The target is a Sel1 repeat family protein from Acidithiobacillus.

Target sequence: MRHLISTQTAALLTGKAMRTVQHWVADGGVKNVTVERRRAGIERDRSLVSLEDLATRIPITLNPERIEAIMQANAGDVDAMLQVGLEFFAEEEQKIAAEWLHLAAKKGQVDAMEWLSICYLNGLGFTRDPAEGLQWLSKAASLGHPVARVKLQAMGFAL

Starting minibinder: MKKKIDLYVINFSPFSEKSEEEFLEEIKEVVDSGSYEKLVVDIKPNDDEDDLLEKLKNKSESIQKKAKAYFLKEKYFLKILEEIKK

Here is the predicted structure of the unmutated complex.
Amino acid sequence: MRHLISTQTAALLTGKAMRTVQHWVADGGVKNVTVERRRAGIERDRSLVSLEDLATRIPITLNPERIEAIMQANAGDVDAMLQVGLEFFAEEEQKIAAEWLHLAAKKGQVDAMEWLSICYLNGLGFTRDPAEGLQWLSKAASLGHPVARVKLQAMGFAL
Amino acid sequence: MKKKIDLYVINFSPFSEKSEEEFLEEIKEVVDSGSYEKLVVDIKPNDDEDDLLEKLKNKSESIQKKAKAYFLKEKYFLKILEEIKK
């Protein structure tokens, strides 16, 4: 069974730019599947690629649990975006992990905001940027993250 | 059916001047209000990966791997605190 994902998800999983993924499709290394949806009267004019074709370009091993999380994230599940980021982080793929955490945080995932703050504070996957890190940590705290406020206090900030 | 985040909080007592009991009480309401499966693990500053895995040996391999990711994140935060305390 083939798992079809967007080229945007493919770029995130491989740590490459969208145009790089498009070049793989043009060169025949990754099969492009153009899907037109006529059955429901809804047109989805999107280019999709097979997750299986990308497996050798993804720097973590794909198992059923990881594939499920990727497919849920590709469908827009914000908690799954966090889960995918954690799968890459656990394998020390910091750049890819940080990009997934950033996506989840921008979509309002509060735990991802706290994770992202650590990435910016330490330069994990991003250029170190303590101001950006503190901004994300403060946002997590304002949204009720259980540890973010304690961490700000430990750093010397009055809350 | 969507899979929920099943690890929520790893406590580092040195994060706060509050006692461990005060810290756990402060976060309890947030933890109890969530729709996620949660695991609260008390991590001491000198704990290593083996200490973490011993505390979680009765949990699934998937939970242990997720807990390792959270543990690494907290170790990175401790480095920040050490820099500040200089």
């Amino acid at each position: 069974m083939r798992h079809l994902i967007s080229t945007q998800t493919a770029a995130l999983l491989t740590g490459k730019a969208m145009r790089t993924v498009q070049h793989w499709v043009a060169d025949g290394g990754v099969k492009n599947v153009t899907v037109e949806r006529r059955r429901a009267g809804i047109e989805r004019d999107r280019s999709l690629v097979s997750l299986e074709d990308l497996a050798t370009r993804i720097p973590i091993t794909l198992n059923p649990e990881r594939i499920e999380a990727i497919m849920q994230a590709n469908a827009g599940d914000v908690d799954a975006m966090l889960q995918v980021g954690l799968e890459f982080f656990a394998e020390e793929e910091q750049k890819i992990a940080a990009e997934w955490l950033h996506l989840a945080a921008k979509k309002g995932q509060v735990d991802a905001m706290e994770w992202l703050s650590i990435c910016y504070l330490n330069g994990l996957g991003f250029t170190r940027d303590p101001a950006e890190g503190l901004q994300w940590l403060s946002k997590a705290a304002s949204l009720g993250h259980p540890v973010a406020r304690v961490k700000l206090q430990a750093m010397g900030f009055a809350l | 059916m969507k899979k929920k985040i099943d690890l929520y909080v790893i406590n580092f007592s040195p994060f706060s001047e509050k006692s461990e009991e005060e810290f756990l009480e402060e976060i309890k309401e947030v933890v109890d209000s969530g729709s996620y499966e949660k695991l609260v693990v008390d991590i001491k500053p000198n704990d290593d990966e083996d200490d973490l895995l011993e505390k979680l040996k009765n949990k699934s391999e998937s939970i242990q791997k997720k807990a390792k990711a959270y543990f690494l994140k907290e170790k990175y935060f401790l480095k920040i605190l050490e820099e500040i305390k200089k």

Every structure and outcome here comes from computation, and none from experiment.

## Step 1: positions 70 and 76

The change to the binder is arginine in place of Tyr70 and valine in place of Tyr76. Its predicted hold on the target is far looser, so the starting design remains the incumbent.

Both sites lie on the binder's third helix. Arg70 still rests on the target's Trp115 and turns a hydrogen bond to Asp111 into a salt bridge. Val76 touches the target's Ile118 and Asn122 but gives up the tyrosine's packing on Phe89 and Leu124 and its hydrogen bonds to Gln94 and Asn122. The binder's Glu83 also loses its salt bridge to the target's Arg128. Either mutation could be responsible.

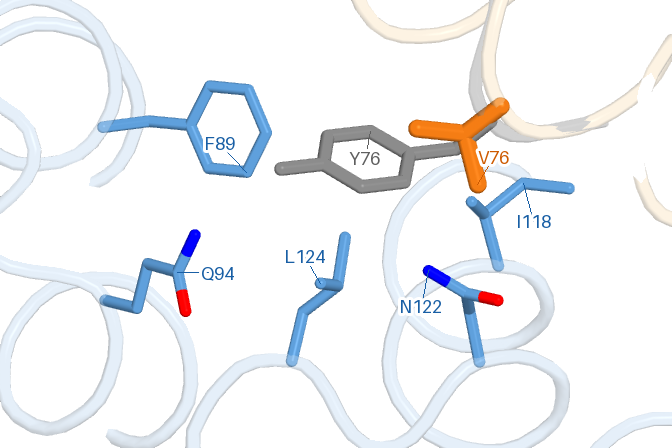
Valine in place of Tyr76, with the old side chain gray, the new one orange, and the target's Phe89, Gln94, Ile118, Asn122 and Leu124 blue. Each close-up shows one of several predicted models, with close polar atoms joined by dashes; the text goes by what most predictions agree on, which may be fewer bonds.

## Step 2: positions 8 and 15

For serine in place of Tyr8 and lysine in place of Phe15, the predicted call is no real difference in binding. The incumbent stays.

These loop residues contribute little here: Tyr8 only grazes the target's Asp111 and Pro146, and Phe15 and the replacements make no lasting contact. The binder shifts, bringing its Ile10, Phe12 and Phe23 against the target's Phe157, Met155 and Lys151, without evident benefit.

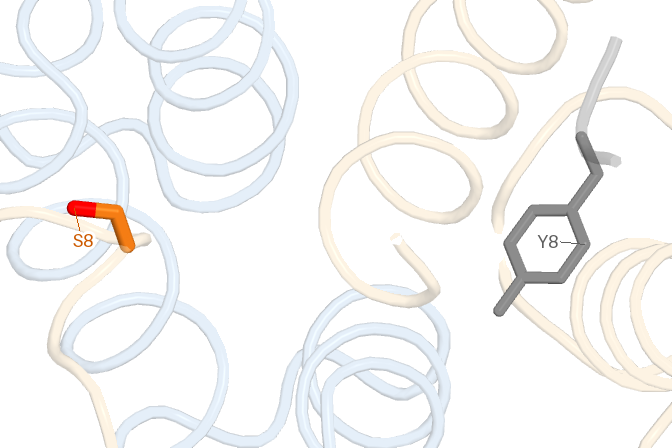
Serine in place of Tyr8, with the old binder laid onto the new pose and no target residue near enough to draw.

## Step 3: positions 8, 80 and 84

With methionine in place of Tyr8, proline in place of Ile80 and methionine in place of Ile84, the model predicts impaired binding. None is kept.

Met8 settles on the target's Pro146 and Val147, Met84 adds Phe157 to the existing Met155 contact, and Pro80 still meets Leu121 and Asn122. Proline lacks a backbone NH, however, and may strain the third helix enough to outweigh the added packing. Further up that helix, Ser62 loses its hydrogen bond to the target's Glu65.

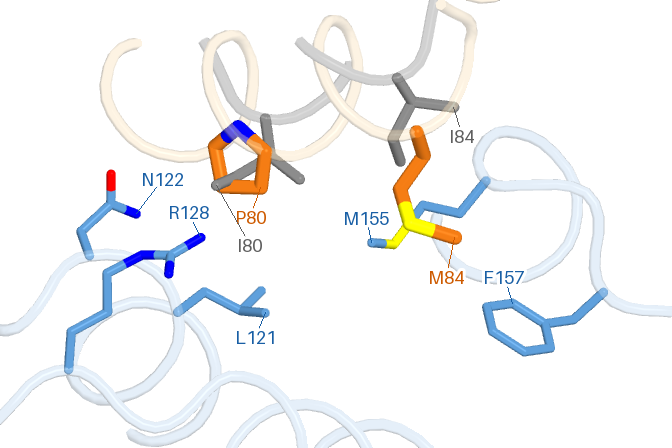
Proline in place of Ile80 and methionine in place of Ile84, beside the target's Leu121, Asn122, Arg128, Met155 and Phe157.

## Step 4: positions 69, 74 and 81

Judged against the incumbent, serine in place of Ala69, methionine in place of Glu74 and glutamate in place of Leu81 confer greatly diminished predicted binding. They are dropped.

The variant cannot be placed reliably, so only the old contacts offer clues. Ala69 sits on the target's Trp115, Glu74 pairs with Lys151, and Leu81 covers Ala154 and Met155. Removing a salt bridge while putting polar groups on nonpolar surfaces is a plausible cause.

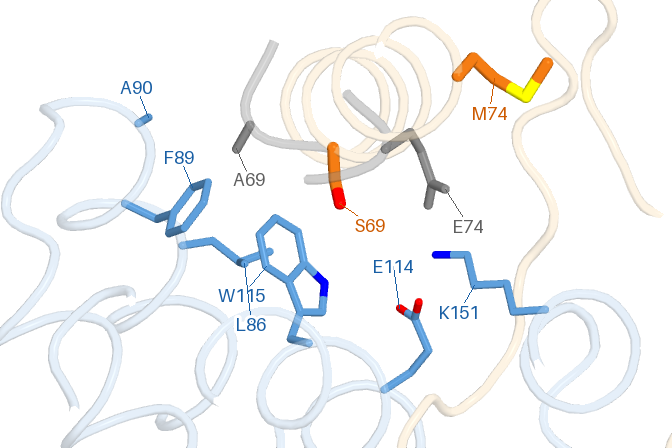
Serine in place of Ala69 and methionine in place of Glu74, laid onto the earlier pose near the target's Phe89, Glu114, Trp115 and Lys151.

## Step 5: positions 16, 30 and 70

Threonine in place of Ser16, phenylalanine in place of Val30 and glutamate in place of Tyr70 appear neutral for predicted binding. The incumbent is unchanged.

On the binder's first helix, Phe30 extends valine's contact with the target's Pro146 to Gly144. Glu70 stays on the target's Trp115 but loses the hydrogen bond to Asp111, while Thr16, in a loop, just brushes Gln153. A gain and a loss may be cancelling.

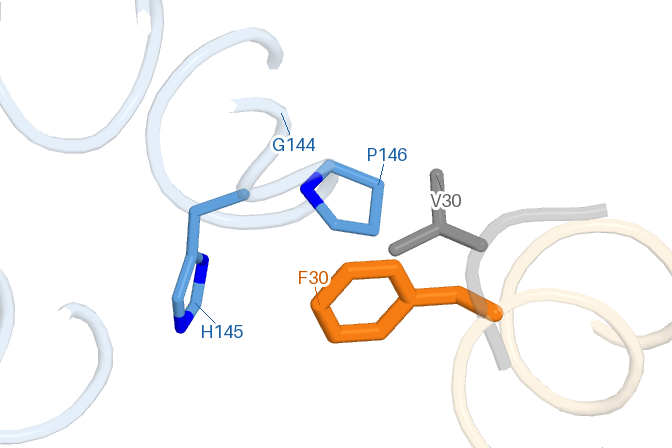
Phenylalanine in place of Val30, beside the target's Gly144, His145 and Pro146.

## Step 6: positions 18 and 30

The change is isoleucine in place of Lys18 and tyrosine in place of Val30. The predicted hold is tighter, and this design becomes the incumbent.

Where valine meets only the target's Pro146, Tyr30 lies across Gly144, His145 and Pro146, then reaches Asp111 to pack and form a hydrogen bond. A flat ring tipped with a hydroxyl suits a loop surface bordered by a carboxylate. The binder's Lys65 also gains a salt bridge to the target's Glu91. Loop residue 18 is marginal before and after, so Tyr30 is the likelier contributor, though it is not tested alone.

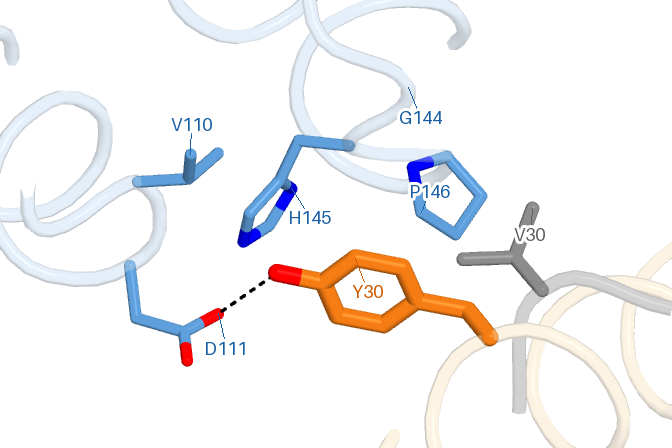
Tyrosine in place of Val30, with the target's Val110, Asp111, Gly144, His145 and Pro146.

## Step 7: positions 30, 74 and 76

For lysine in place of Tyr30, aspartate in place of Glu74 and threonine in place of Tyr76, the call is far worse predicted binding. The incumbent stands.

Lys30 retains only the target's Pro146. Asp74 preserves the salt bridge to the target's Lys151, while Thr76 moves onto Ile118 and gives up Leu124 and the hydrogen bonds to Gln94 and Asn122. The pose shifts, and the binder's Glu83 parts from the target's Arg128. Losing the tyrosines probably matters more than shortening the acid.

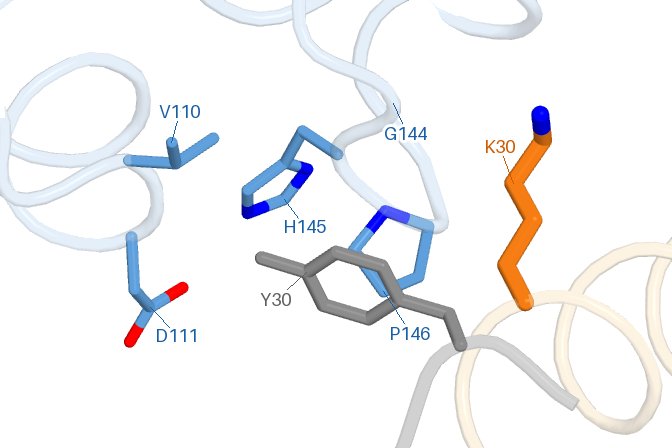
Lysine in place of Tyr30, with the target's Val110, Asp111, Gly144, His145 and Pro146.

## Step 8: positions 4, 69 and 77

Given leucine in place of Lys4, leucine in place of Ala69 and glycine in place of Phe77, the model predicts impaired binding. The set is discarded.

Leu4, on the first strand, gains the target's Leu82, and Leu69 spreads from Ala90 onto Phe89 and Trp115. Gly77, though, all but vacates the surface that phenylalanine covers on the target's Ile118, Lys151 and Met155, and glycine tends to destabilize helices. This may outweigh the gains. The binder's Ser62 and Tyr76 also lose their hydrogen bonds.

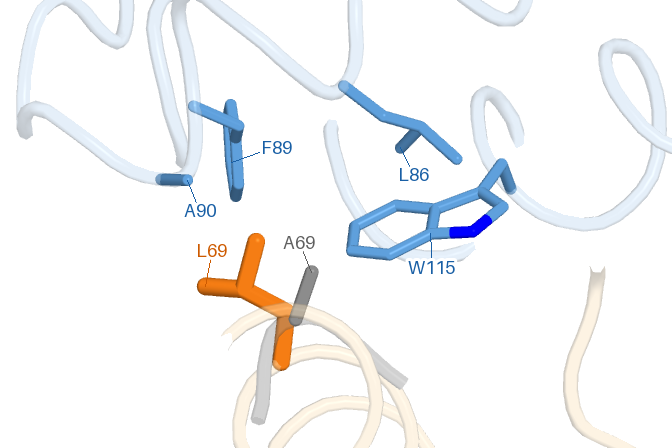
Leucine in place of Ala69, among the target's Leu86, Phe89, Ala90 and Trp115.

## Step 9: positions 62, 69 and 77

Against the incumbent, histidine in place of Ser62, phenylalanine in place of Ala69 and glutamine in place of Phe77 confer sharply diminished predicted binding. None carries forward.

His62 drops the hydrogen bond to the target's Glu65, and Gln77 keeps Lys151 but leaves the nonpolar Ile118 and Met155. Phe69 adds packing on the target's Leu86 and Trp115, yet the pose shifts and the binder's Tyr30 comes away from Asp111 and His145. Bulk at position 69 may displace the binder, although the other mutations could too.

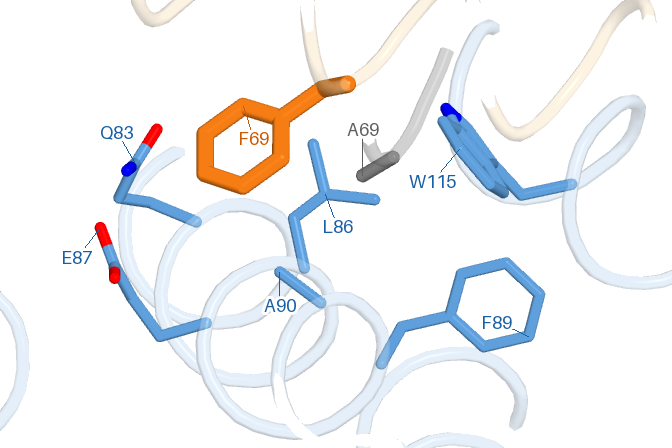
Phenylalanine in place of Ala69, with the target's Leu86, Phe89, Ala90 and Trp115.

## Step 10: positions 26, 76 and 77

Alanine in place of Glu26, glutamine in place of Tyr76 and tyrosine in place of Phe77 appear to compromise predicted binding severely. The incumbent remains.

On the first helix, Ala26 forfeits the salt bridge to the target's Arg149. Gln76 loses the target's Gln94 but hydrogen-bonds to Asn122, and the binder's Glu83 again leaves Arg128. Tyr77 keeps phenylalanine's packing and adds a hydrogen bond to the backbone of the target's Lys151. These contacts do not readily explain so large a fall.

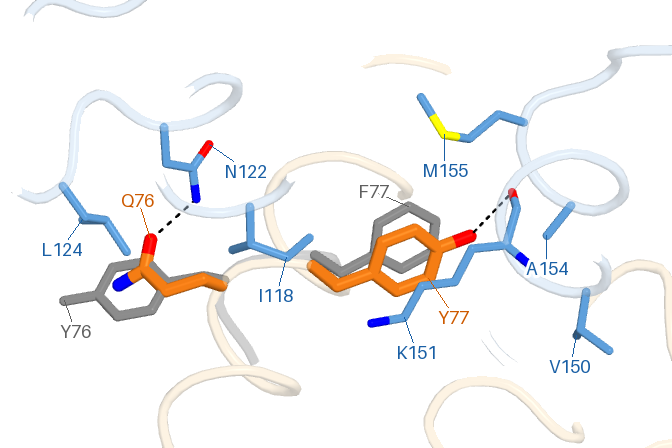
Tyrosine in place of Phe77 and glutamine in place of Tyr76, near the target's Ile118, Asn122, Leu124, Lys151 and Met155.

## Step 11: positions 4, 26 and 76

The change is leucine in place of Lys4, aspartate in place of Glu26 and isoleucine in place of Tyr76. The predicted hold is tighter, making this the new incumbent.

Leu4 only skims the target's Gln83, and the shorter Asp26 loses the salt bridge to Arg149. Ile76 trades the tyrosine's hydrogen bonds and Leu124 contact for packing on the target's Ile118, while staying against Asn122. Valine and threonine reach the same partners in much poorer variants, so those contacts alone cannot explain the gain. Changes elsewhere may help: the binder's Lys66 pairs with the target's Glu87, and its Lys65 escapes the like charge of the target's Arg66.

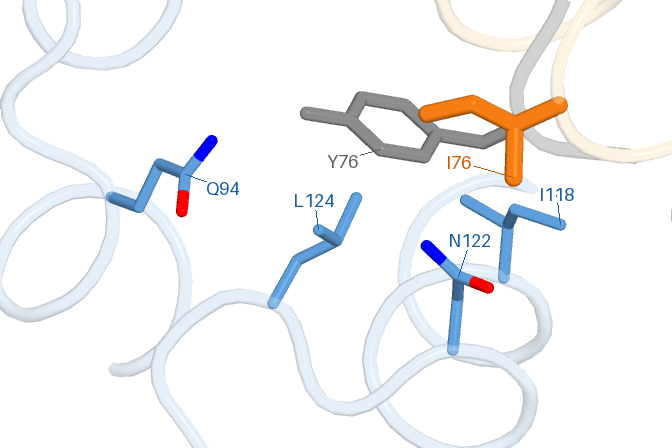
Isoleucine in place of Tyr76, with the target's Gln94, Ile118, Asn122 and Leu124.

## Step 12: positions 6, 10 and 26

For lysine in place of Asp6, valine in place of Ile10 and glutamine in place of Asp26, the call is worse predicted binding. They are not adopted.

Lys6, on the first strand, forms a new salt bridge to the target's Asp111, but the binder's Lys38 loses its own, and its Ser35 and Tyr36 leave the target's Asp79. Val10 and Gln26 make only glancing contact. The new lysine seems to displace an existing network.

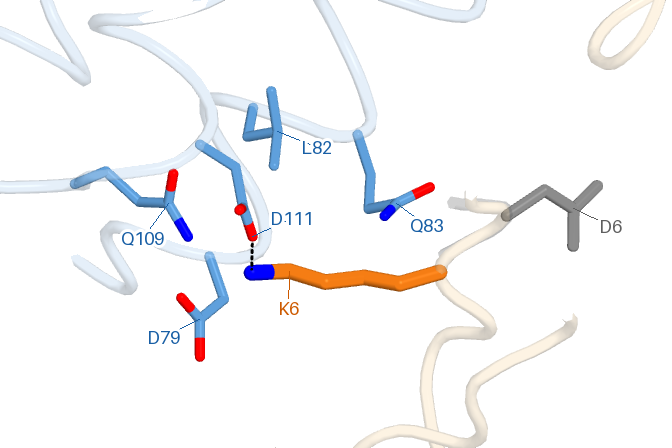
Lysine in place of Asp6, near the target's Asp79, Gln109 and Asp111.

## Step 13: positions 28 and 30

With glutamate in place of Lys28 and phenylalanine in place of Tyr30, the model predicts impaired binding. The incumbent is retained.

Position 28 has no lasting target contact either way. Phe30 still covers the target's Gly144, His145 and Pro146 and adds Val110, but cannot hydrogen-bond to Asp111. The salt bridge from the binder's Lys66 to the target's Glu87 also disappears. The missing hydroxyl is the likeliest cause, though the charge reversal could contribute.

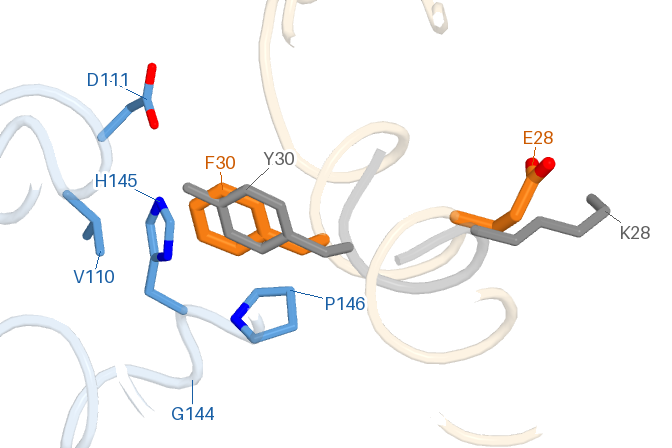
Phenylalanine in place of Tyr30 and glutamate in place of Lys28, with the target's Val110, Asp111, Gly144, His145 and Pro146.

## Step 14: positions 6, 15 and 70

Judged against the incumbent, lysine in place of Asp6, tyrosine in place of Phe15 and glutamate in place of Tyr70 confer diminished predicted binding. They are set aside.

Tyr15 adds the target's Val150 to its Ala154 contact, and Glu70 leaves Leu86 but hydrogen-bonds to Trp115. As in step 12, Lys6 takes the target's Asp111 while the binder's Lys38 loses it and Ser35 releases the target's Asp79. The repetition points toward Lys6 without isolating it.

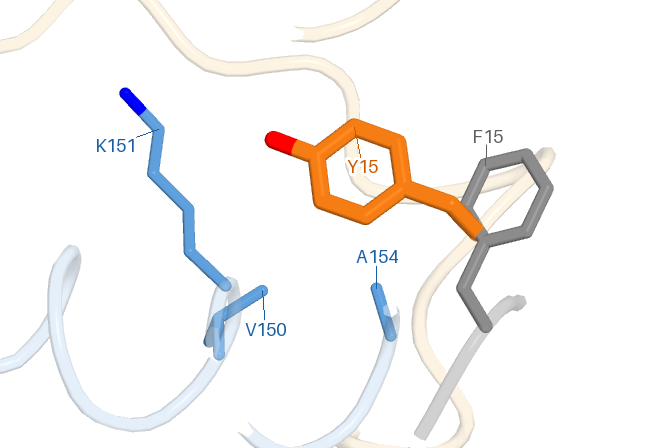
Tyrosine in place of Phe15, beside the target's Val150, Lys151 and Ala154.

## Step 15: positions 36, 56 and 76

Phenylalanine in place of Tyr36, isoleucine in place of Leu56 and phenylalanine in place of Ile76 appear to compromise predicted binding. The incumbent holds.

Phe36, in a loop, loses the tyrosine's hydrogen bond to the target's Asp111 and its packing on Asp79. Phe76 exchanges the target's Ile118 for Leu124 and a backbone hydrogen bond to Asn122. Position 56, on the second helix, stays off the interface. Another lost hydroxyl at Asp111 is a reasonable suspect, as is the swap at 76.

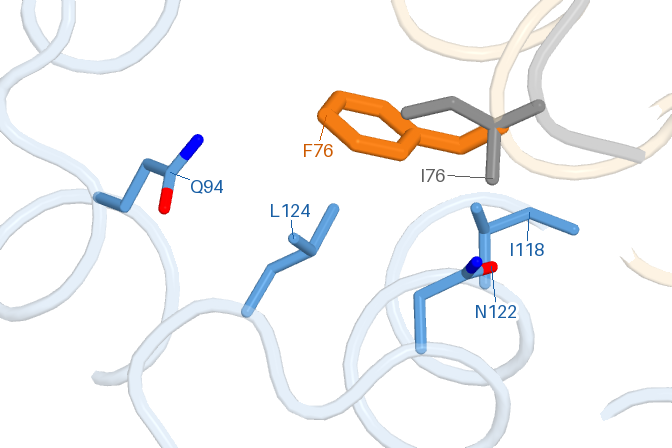
Phenylalanine in place of Ile76, with the target's Gln94, Ile118, Asn122 and Leu124.

## What the target wants

The best design overall comes from step 11: MKKLIDLYVINFSPFSEISEEEFLEDIKEYVDSGSYEKLVVDIKPNDDEDDLLEKLKNKSESIQKKAKAYFLKEKIFLKILEEIKK

It carries Leu4, Ile18, Asp26, Tyr30 and Ile76. Its interface is modelled with confidence, and its predicted binding is far better than that of the start.

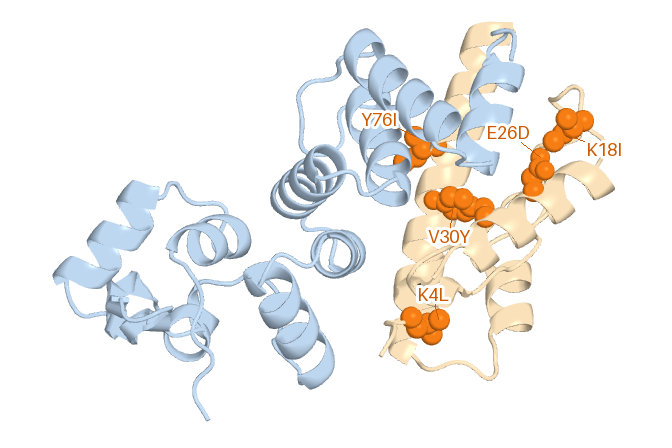
The final complex, with the target pale blue, the binder pale orange and the side chains that differ from the start as orange spheres.

The predictions favor hydrogen-bond donors and a positive charge around the target's Asp111, supplied by the binder's Tyr30, Tyr36 and Lys38, with Ser35 holding the target's Asp79. Tyr30 also covers the target's Gly144 to Pro146, next to a nonpolar patch at Pro146, Val147 and Val150 that takes the binder's Phe12, Phe23 and Ile27.

Along the third helix, they favor a small residue at 69 and hydrophobic ones at 76, 77, 80, 81 and 84, facing the target's Phe89, Ile118, Leu121, Ala154 and Met155. Complementary charges flank this stripe: the binder's Lys65, Lys66, Lys73 and Glu74 pair with the target's Glu91, Glu87, Glu114 and Lys151, respectively.

They disfavor removing the hydroxyl at 30 or 36, adding lysine at 6, enlarging Ala69, replacing Phe77, and putting proline at 80 or a charge at 81. Each of these warnings rests on mutations made in combination, so the blame for any single one remains an inference.